# A minibinder on a DUF3168 domain protein, substitution by substitution

The surface this binder covers is a patch of strands and loops where acidic side chains sit among aromatic and greasy ones. It belongs to a DUF3168 domain-containing protein from Amycolatopsis.

Target sequence: MLVKTLALHLASLGLVRYPPGAPGDVPPCHVVDMPDKPATAVCVYPRTSFPPDDDLSGYEWPELQVIVRTATDAGHEAGWVLAERIRLALRDTAEVTWAAGTAHVRHVFTCDANESSPLELEPQAGRRRWSVSFQIHLLTEVPAP

On the target's strands, the patch includes Asp92, Thr93, Ala94, Glu95, Phe109, Thr110, Asp112 and His137. Its loops add Asp53, Asp55, Leu56, Ser57, Tyr59, Trp61, Arg91, Leu139 and Glu141. The binder is a 73-residue helical minibinder.

Starting binder: GESPWRKIARAARENPGDKEEFLRVLREALKNRPDPISQEEVDEVLDAYKDYGGQRQAIKQYIKIRRRRAAAQ

Here is the predicted structure of the unmutated complex.
Amino acid sequence: MLVKTLALHLASLGLVRYPPGAPGDVPPCHVVDMPDKPATAVCVYPRTSFPPDDDLSGYEWPELQVIVRTATDAGHEAGWVLAERIRLALRDTAEVTWAAGTAHVRHVFTCDANESSPLELEPQAGRRRWSVSFQIHLLTEVPAP
Amino acid sequence: GESPWRKIARAARENPGDKEEFLRVLREALKNRPDPISQEEVDEVLDAYKDYGGQRQAIKQYIKIRRRRAAAQ
Repeated sequence: MLVKTLALHLASLGLVRYPPGAPGDVPPCHVVDMPDKPATAVCVYPRTSFPPDDDLSGYEWPELQVIVRTATDAGHEAGWVLAERIRLALRDTAEVTWAAGTAHVRHVFTCDANESSPLELEPQAGRRRWSVSFQIHLLTEVPAP
Repeated sequence: GESPWRKIARAARENPGDKEEFLRVLREALKNRPDPISQEEVDEVLDAYKDYGGQRQAIKQYIKIRRRRAAAQ
């Protein structure tokens, strides 16, 4: 699952902890479903529409969304800062491997941020939420070097 | 060397709507790879960008070229 690939990659960058039970001073990261606890958490969501018929096997161009939620007592900007760090870390990515050494390894041809800055979403029980999303172009079968 | 796709992503961000600059950057990036493709193949990638809707189609055409070259060996 590409959402697990991205969560592992963000963890390798020191921005989140994944799986969410991993040790560390960074927020836990989940995939597909953000739990109610802890109040501060990150989640990676699939946003891909199905691609049209394609004559190039193994080529996919999904979208993913990352939501950062912060506790009600977090500073006003805390969630935005983490979301912006994620956006800057992933934008303009080209020809890189995510989640190397795991079962979720993927070769990412490009990753482009869809927004120029994090978007604020409706809060969840007073907990502020920030969204960044990405257009990803990837191969499941990497051409020989 | 920096990936051509990283160069074109940066060019698109820095020059929004400037199609001519984007194509110039893409052409240069493809020519300067350590494993370059032919001039005709570069033109195929640029035509795919122009004719079929931009970056996605250019990437697809480039991958088709690489697979075609691998199959010919």

Shapes and binding effects alike are computed from models, not measured, so each effect is a prediction. Whether any of these designs binds is unknown. The starting design has no settled modelled position on the target, so its contacts cannot be described. Each variant is compared with the current lead, which at first is this starting design.

Variant 1. In the binder's helix 4, what follows from glutamine 55 to lysine?
Prediction: predicted affinity rises, and the variant becomes the current lead. Lys55 now forms a salt bridge with the target's Asp112. A positive side chain facing an acidic one is a likely reason, though the old contacts of Gln55 are unknown.

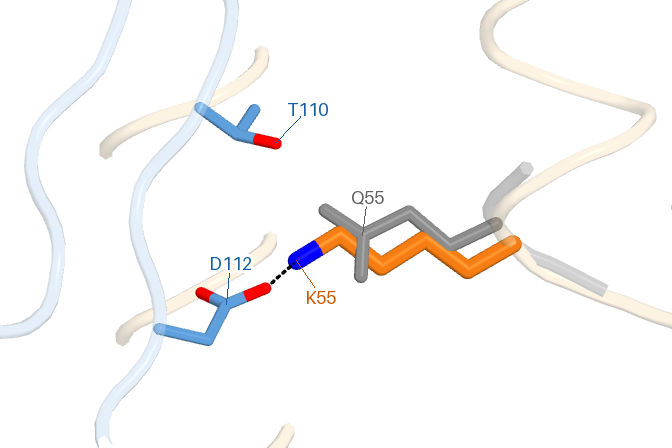
Close-up of glutamine 55 to lysine, old side chain gray and new one orange, with target residues Thr110 and Asp112 in blue. These views use one predicted model apiece and draw its polar contacts as dashes; the text counts only contacts that most of the models share.

Variant 2. What if alanine 9 to valine, in helix 1, is paired with lysine 64 to valine, in helix 4?
Prediction: predicted affinity falls, so the lead stands. In the lead, Ala9 packs against the target's Asp92 and Lys64 forms a salt bridge with Asp55. The variant's position is unsettled, so its contacts cannot be read. Losing the charge at 64 may contribute, but the pair does not separate the two effects.

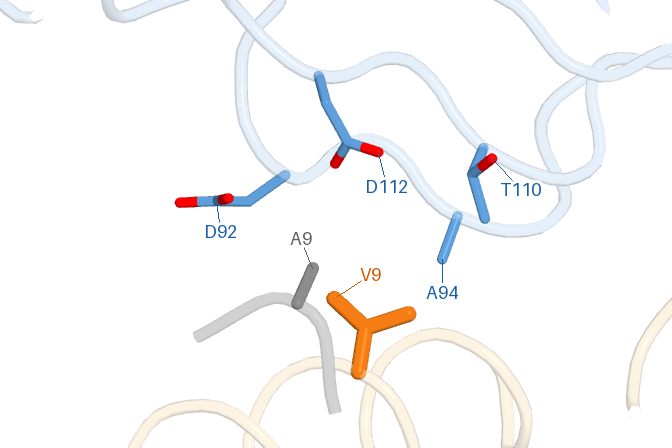
Close-up of alanine 9 to valine, with target residues Asp92, Ala94, Thr110 and Asp112.

Variant 3. How does the lead respond to phenylalanine 22 to histidine, in helix 2, together with tyrosine 62 to phenylalanine, in helix 4?
Prediction: the predicted effect is neutral, and neither substitution is kept. Residue 22 has no lasting target contact before or after. Tyr62 packs against the target's Phe109, and Phe62 does not. Elsewhere the binder's Trp5 gains packing on Glu95 and its Arg33 a salt bridge with the same residue, which may offset that loss.

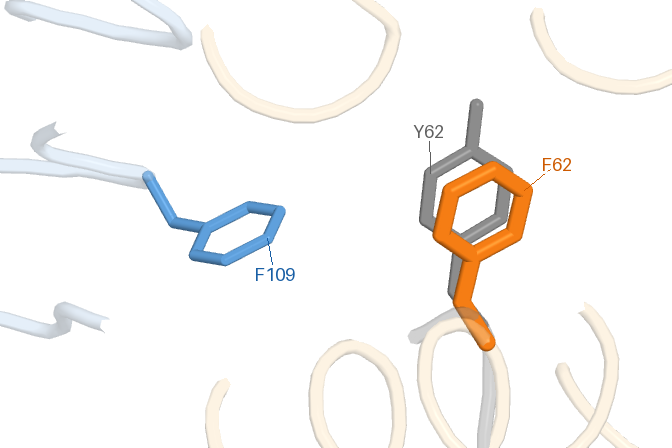
Close-up of tyrosine 62 to phenylalanine, with target residue Phe109.

Variant 4. Near the end of helix 4, what does arginine 67 to asparagine do?
Prediction: the predicted effect is negative, and Arg67 stays. In the lead its side chain packs on the target's Leu56 and hydrogen-bonds to the backbone of Ser57. No settled position emerges for the variant. Asparagine is shorter and uncharged, so it probably cannot replace both contacts.

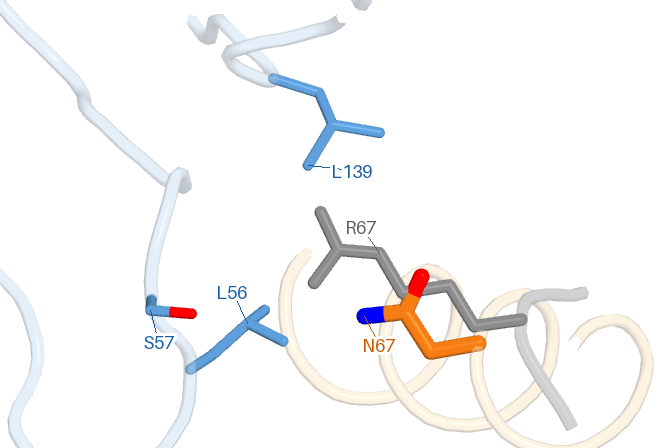
Close-up of arginine 67 to asparagine, with target residues Leu56, Ser57 and Leu139.

Variant 5. What happens when serine 3 to phenylalanine, in the loop before helix 1, joins arginine 56 to tyrosine, in helix 4?
Prediction: down goes predicted affinity, and the lead is unchanged. Ser3 had hydrogen-bonded to and packed on the target's Glu95. Arg56 had paired with Asp53 while packing on Tyr59, Trp61 and His137. The variant's contacts are unresolved. Tyrosine can stack but lacks the positive charge, a possible cause that this pair cannot isolate.

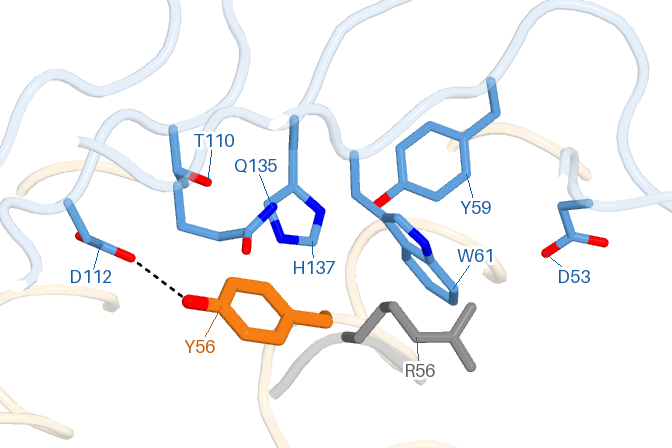
Close-up of arginine 56 to tyrosine, with target residues that include Asp53, Tyr59, Trp61 and His137.

Variant 6. What is the result of serine 3 to alanine with lysine 60 to glutamate, the latter in helix 4?
Prediction: predicted affinity falls by a large margin, and both substitutions are dropped. Lys60 in the lead forms salt bridges with the target's Asp53 and Asp55 and packs on Asp53, Leu56 and Tyr59; Ser3 holds Glu95. The variant has no dependable position. Glutamate would put like charge near two aspartates, a plausible main cause, though alanine 3 could also contribute.

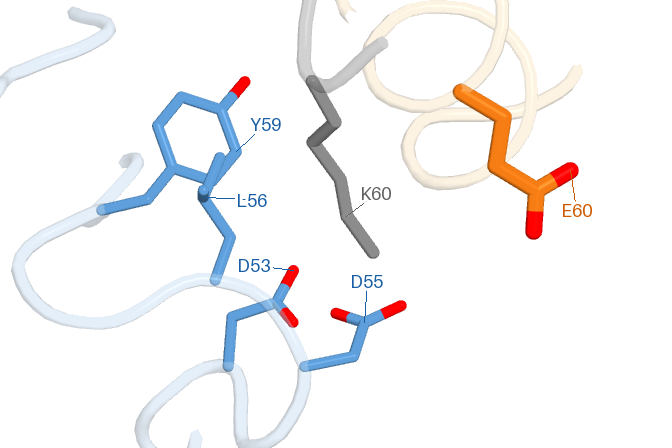
Close-up of lysine 60 to glutamate, the variant laid onto the earlier design's position, with target residues Asp53, Asp55, Leu56 and Tyr59.

Variant 7. And lysine 60 to phenylalanine, made alone?
Prediction: the predicted effect is strongly negative, so Lys60 remains in the lead. Here the loss belongs to position 60 itself. The lysine's salt bridges to the target's Asp53 and Asp55 need a positive charge that phenylalanine lacks, which likely outweighs any packing it offers. The variant's own contacts are not resolved.

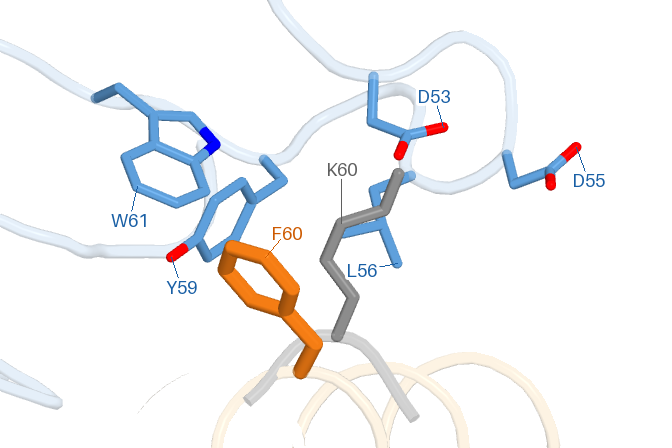
Close-up of lysine 60 to phenylalanine, with target residues Asp53, Asp55, Leu56, Tyr59 and Trp61.

Variant 8. In helix 4, what comes of arginine 56 to lysine plus arginine 67 to aspartate?
Prediction: a large fall in predicted affinity leaves the lead as it was. Arg56 had paired with the target's Asp53 and packed on Tyr59, Trp61 and His137; Arg67 had reached Leu56 and the Ser57 backbone. With the variant's position uncertain, new contacts are unknown. Lysine keeps the charge at 56, whereas aspartate reverses it at 67, so the reversal is a reasonable suspect, not a proven one.

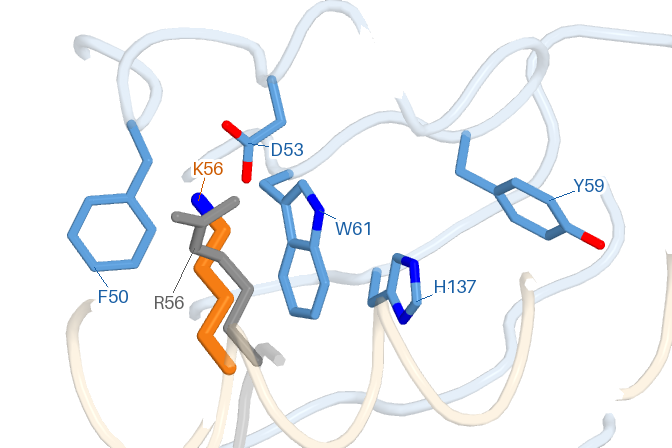
Close-up of arginine 56 to lysine, with target residues Phe50, Asp53, Tyr59, Trp61 and His137.

Variant 9. Does the lead gain or lose from serine 3 to methionine with lysine 60 to tyrosine?
Prediction: it loses heavily in predicted affinity, and neither change is carried forward. Ser3's contacts with the target's Glu95 and Lys60's salt bridges to Asp53 and Asp55 are both at stake, and no reliable position shows what replaces them. Like phenylalanine, tyrosine brings an aromatic ring without a positive charge, which probably matters here too. Methionine's share remains unknown.

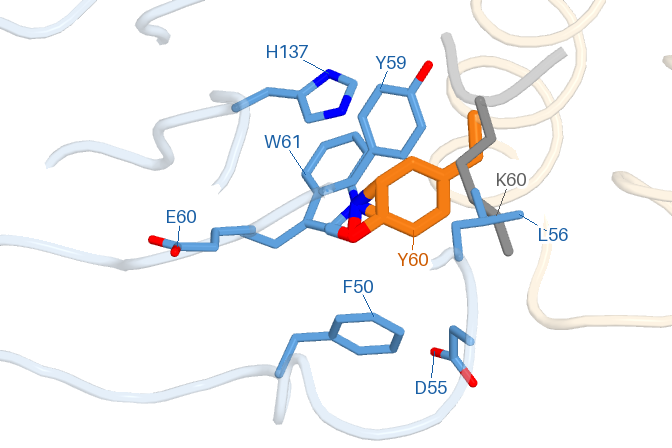
Close-up of lysine 60 to tyrosine, with target residues that include Asp55, Leu56, Tyr59 and Trp61.

Variant 10. What if lysine 55 to valine and isoleucine 63 to valine are made together in helix 4?
Prediction: predicted affinity falls, and the lead keeps both residues. Lys55 had its salt bridge with the target's Asp112, while Ile63 packed on Leu56, Tyr59, Phe109 and Leu139. The variant's placement is unclear. Valine removes a charge at 55 and trims a greasy side chain at 63; either could cost binding.

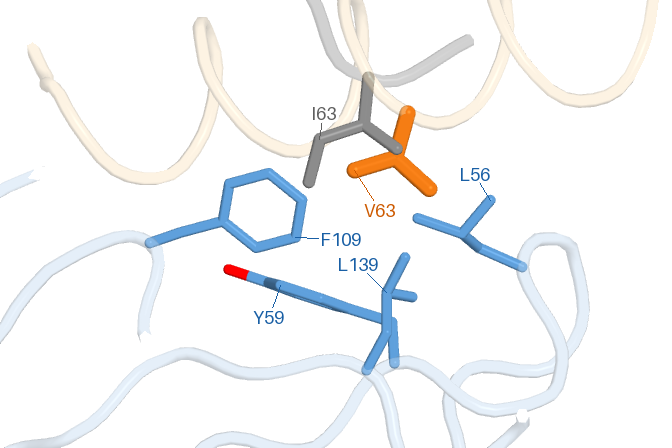
Close-up of isoleucine 63 to valine, with target residues Leu56, Tyr59, Phe109 and Leu139.

Variant 11. At the start of the binder, what do serine 3 to threonine and arginine 6 to glutamine do together?
Prediction: the predicted effect is positive, and both enter the current lead. Thr3 keeps the hydrogen bond and packing on the target's Glu95. Arg6 had only marginal contact with Asp92 and Ala94; Gln6 packs on Ala94 and Glu95, and its side chain hydrogen-bonds to their backbone. Nearby, Arg13 swaps a salt bridge with Asp92 for a hydrogen bond from its own backbone to Arg91. Glutamine's new polar contacts are a likely help, but threonine's share is not isolated.

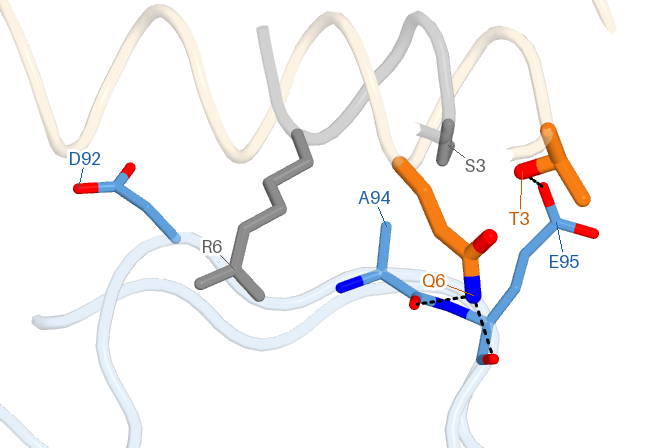
Close-up of arginine 6 to glutamine and serine 3 to threonine, with target residues Asp92, Ala94 and Glu95.

Variant 12. What follows from isoleucine 8 to valine, in helix 1, and tyrosine 52 to glutamine, in helix 3?
Prediction: predicted affinity rises by a large margin, and the lead takes on both. Neither position has a lasting target contact before or after. Arg56 gains packing on the target's Tyr59, while Lys55 loses a salt bridge with Asp92. These contacts do not explain so large a gain.

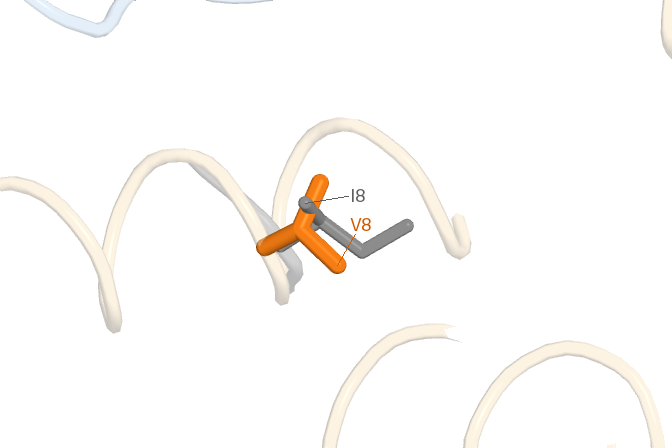
Close-up of isoleucine 8 to valine, with no target residue close enough to be drawn.

Variant 13. And arginine 33 to glutamate, in a loop, with arginine 66 to lysine, in helix 4?
Prediction: the predicted effect is positive, so Glu33 and Lys66 join the current lead. Neither site holds a lasting target contact in either design. The contacts leave the gain unexplained, and the two substitutions cannot be credited separately.

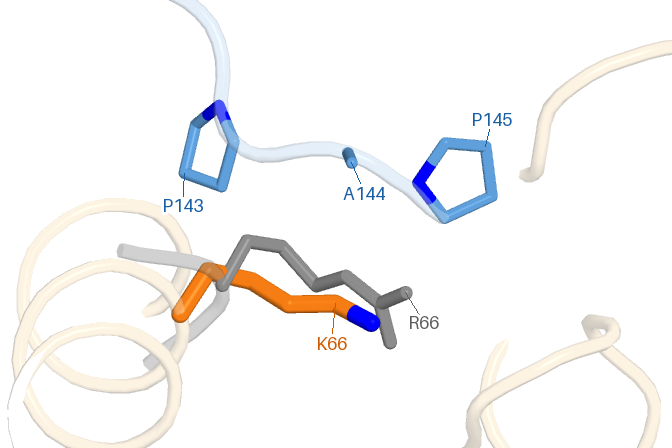
Close-up of arginine 66 to lysine, with target residues Pro143, Ala144 and Pro145.

Variant 14. How does helix 4 fare with arginine 56 to alanine and lysine 64 to tyrosine?
Prediction: predicted affinity falls, and the lead is retained. Arg56 had packed on the target's Tyr59, Trp61 and His137; Ala56 only grazes His137. Lys64 gives up its salt bridge with Asp55, and Tyr64 packs on Leu56 instead. Lys60 also loses its salt bridges to Asp53 and Asp55. New contacts by Lys55, Tyr62 and Ile63 apparently do not compensate for the lost charge pairs and packing.

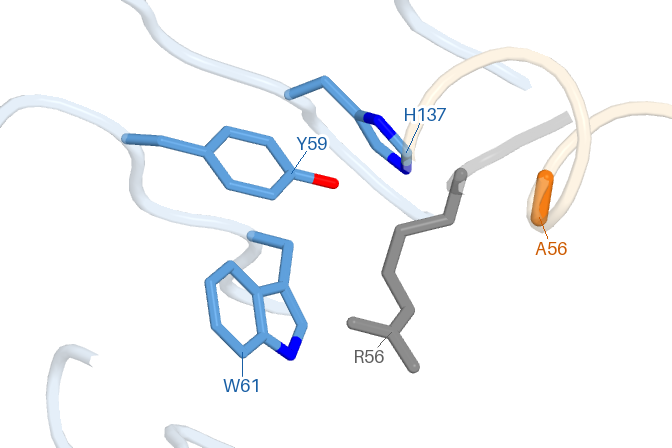
Close-up of arginine 56 to alanine, with target residues Tyr59, Trp61 and His137.

Variant 15. What if isoleucine 63 to arginine is combined with lysine 64 to arginine?
Prediction: the predicted effect is negative, and neither arginine is kept. Ile63 had packed on the target's Leu56, Phe109 and Leu139; Arg63 bonds to and packs on Tyr59 and still touches Leu139, but leaves Leu56 and Phe109. Arg64 preserves the salt bridge with Asp55 without the packing. A charged side chain in a greasy spot is a likely cost at 63, though the pair was not split.

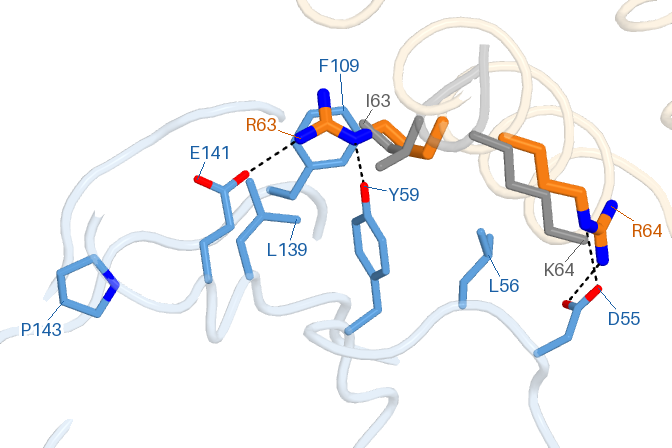
Close-up of isoleucine 63 to arginine and lysine 64 to arginine, with target residues that include Asp55, Leu56, Tyr59, Phe109 and Leu139.

Variant 16. What does lysine 66 to leucine do by itself?
Prediction: predicted affinity holds steady, and Lys66 stays in the lead. Lysine has no lasting target contact here, while Leu66 packs on the target's Pro143. That added greasy contact seems to bring no net benefit.

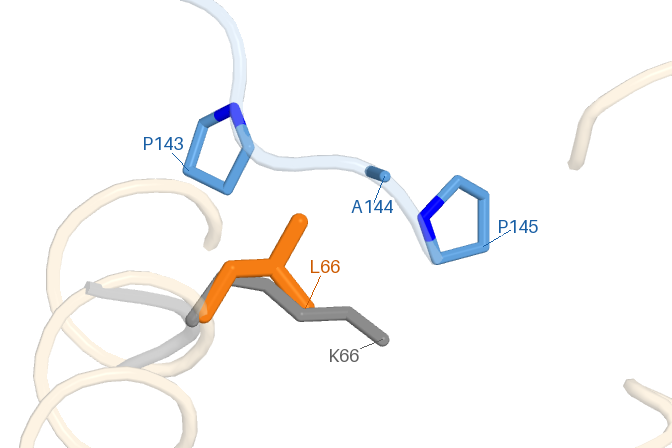
Close-up of lysine 66 to leucine, with target residues Pro143, Ala144 and Pro145.

Variant 17. What is the effect of glutamine 6 to alanine alongside aspartate 35 to valine, in a loop?
Prediction: predicted affinity drops sharply, and the lead is unchanged. Gln6 had packed on the target's Ala94 and Glu95 and bonded to their backbone; Ala6 keeps only faint contact with them. Position 35 touches nothing lasting in either design. Alanine cannot make glutamine's side-chain hydrogen bonds, a likely reason, though valine 35 may also weigh in.

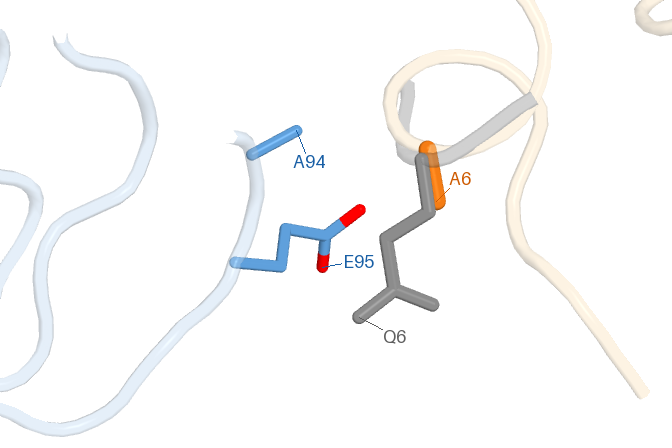
Close-up of glutamine 6 to alanine, with target residues Ala94 and Glu95.

The overall best is the lead from variant 13, predicted to bind far better than the starting design. It carries Thr3, Gln6, Val8, Glu33, Gln52, Lys55 and Lys66.

Final binder: GETPWQKVARAARENPGDKEEFLRVLREALKNEPDPISQEEVDEVLDAYKDQGGKRQAIKQYIKIKRRRAAAQ

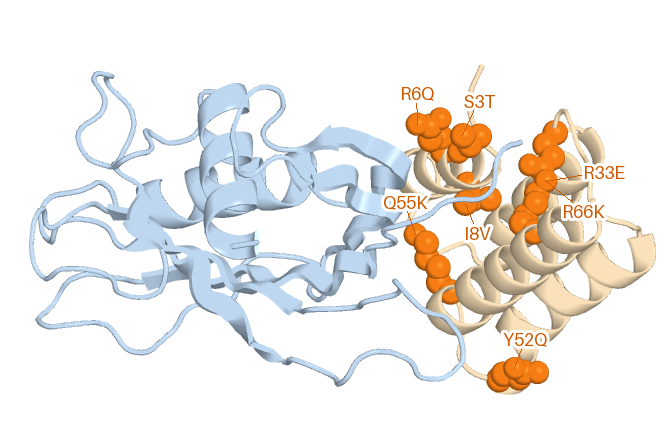
The whole final complex, target pale blue and binder pale orange, with the side chains that differ from the start as orange spheres.

What does this target want from a binder? The predictions favor positive side chains on helix 4 facing the target's acidic residues. Position 60 is the clearest case: lysine reaches Asp53 and Asp55, phenylalanine alone brings a large predicted loss, and glutamate and tyrosine also fall in pairs. Lysine at 55, facing Asp112, is supported by a single substitution. Arginine suits 67, where asparagine alone does worse. At 56, arginine combines charge with packing on Tyr59, Trp61 and His137; tyrosine, lysine and alanine all appear in losing pairs. Lysine is favored at 64, but its replacements were never tested alone.

Between these charges, position 63 favors a greasy isoleucine against Leu56, Phe109 and Leu139. Helix 1 and the loop before it favor small or polar groups: threonine or serine at 3 for Glu95, and glutamine at 6 for the backbone of Ala94 and Glu95. The evidence at 3, 6 and 63 comes only from pairs. What to avoid, on these predictions, is giving up positive charge at 60 or 67, or trading glutamine 6 for a side chain that cannot hydrogen-bond. The gains from variants 12 and 13 add a caution: contacts alone do not account for everything the models favor.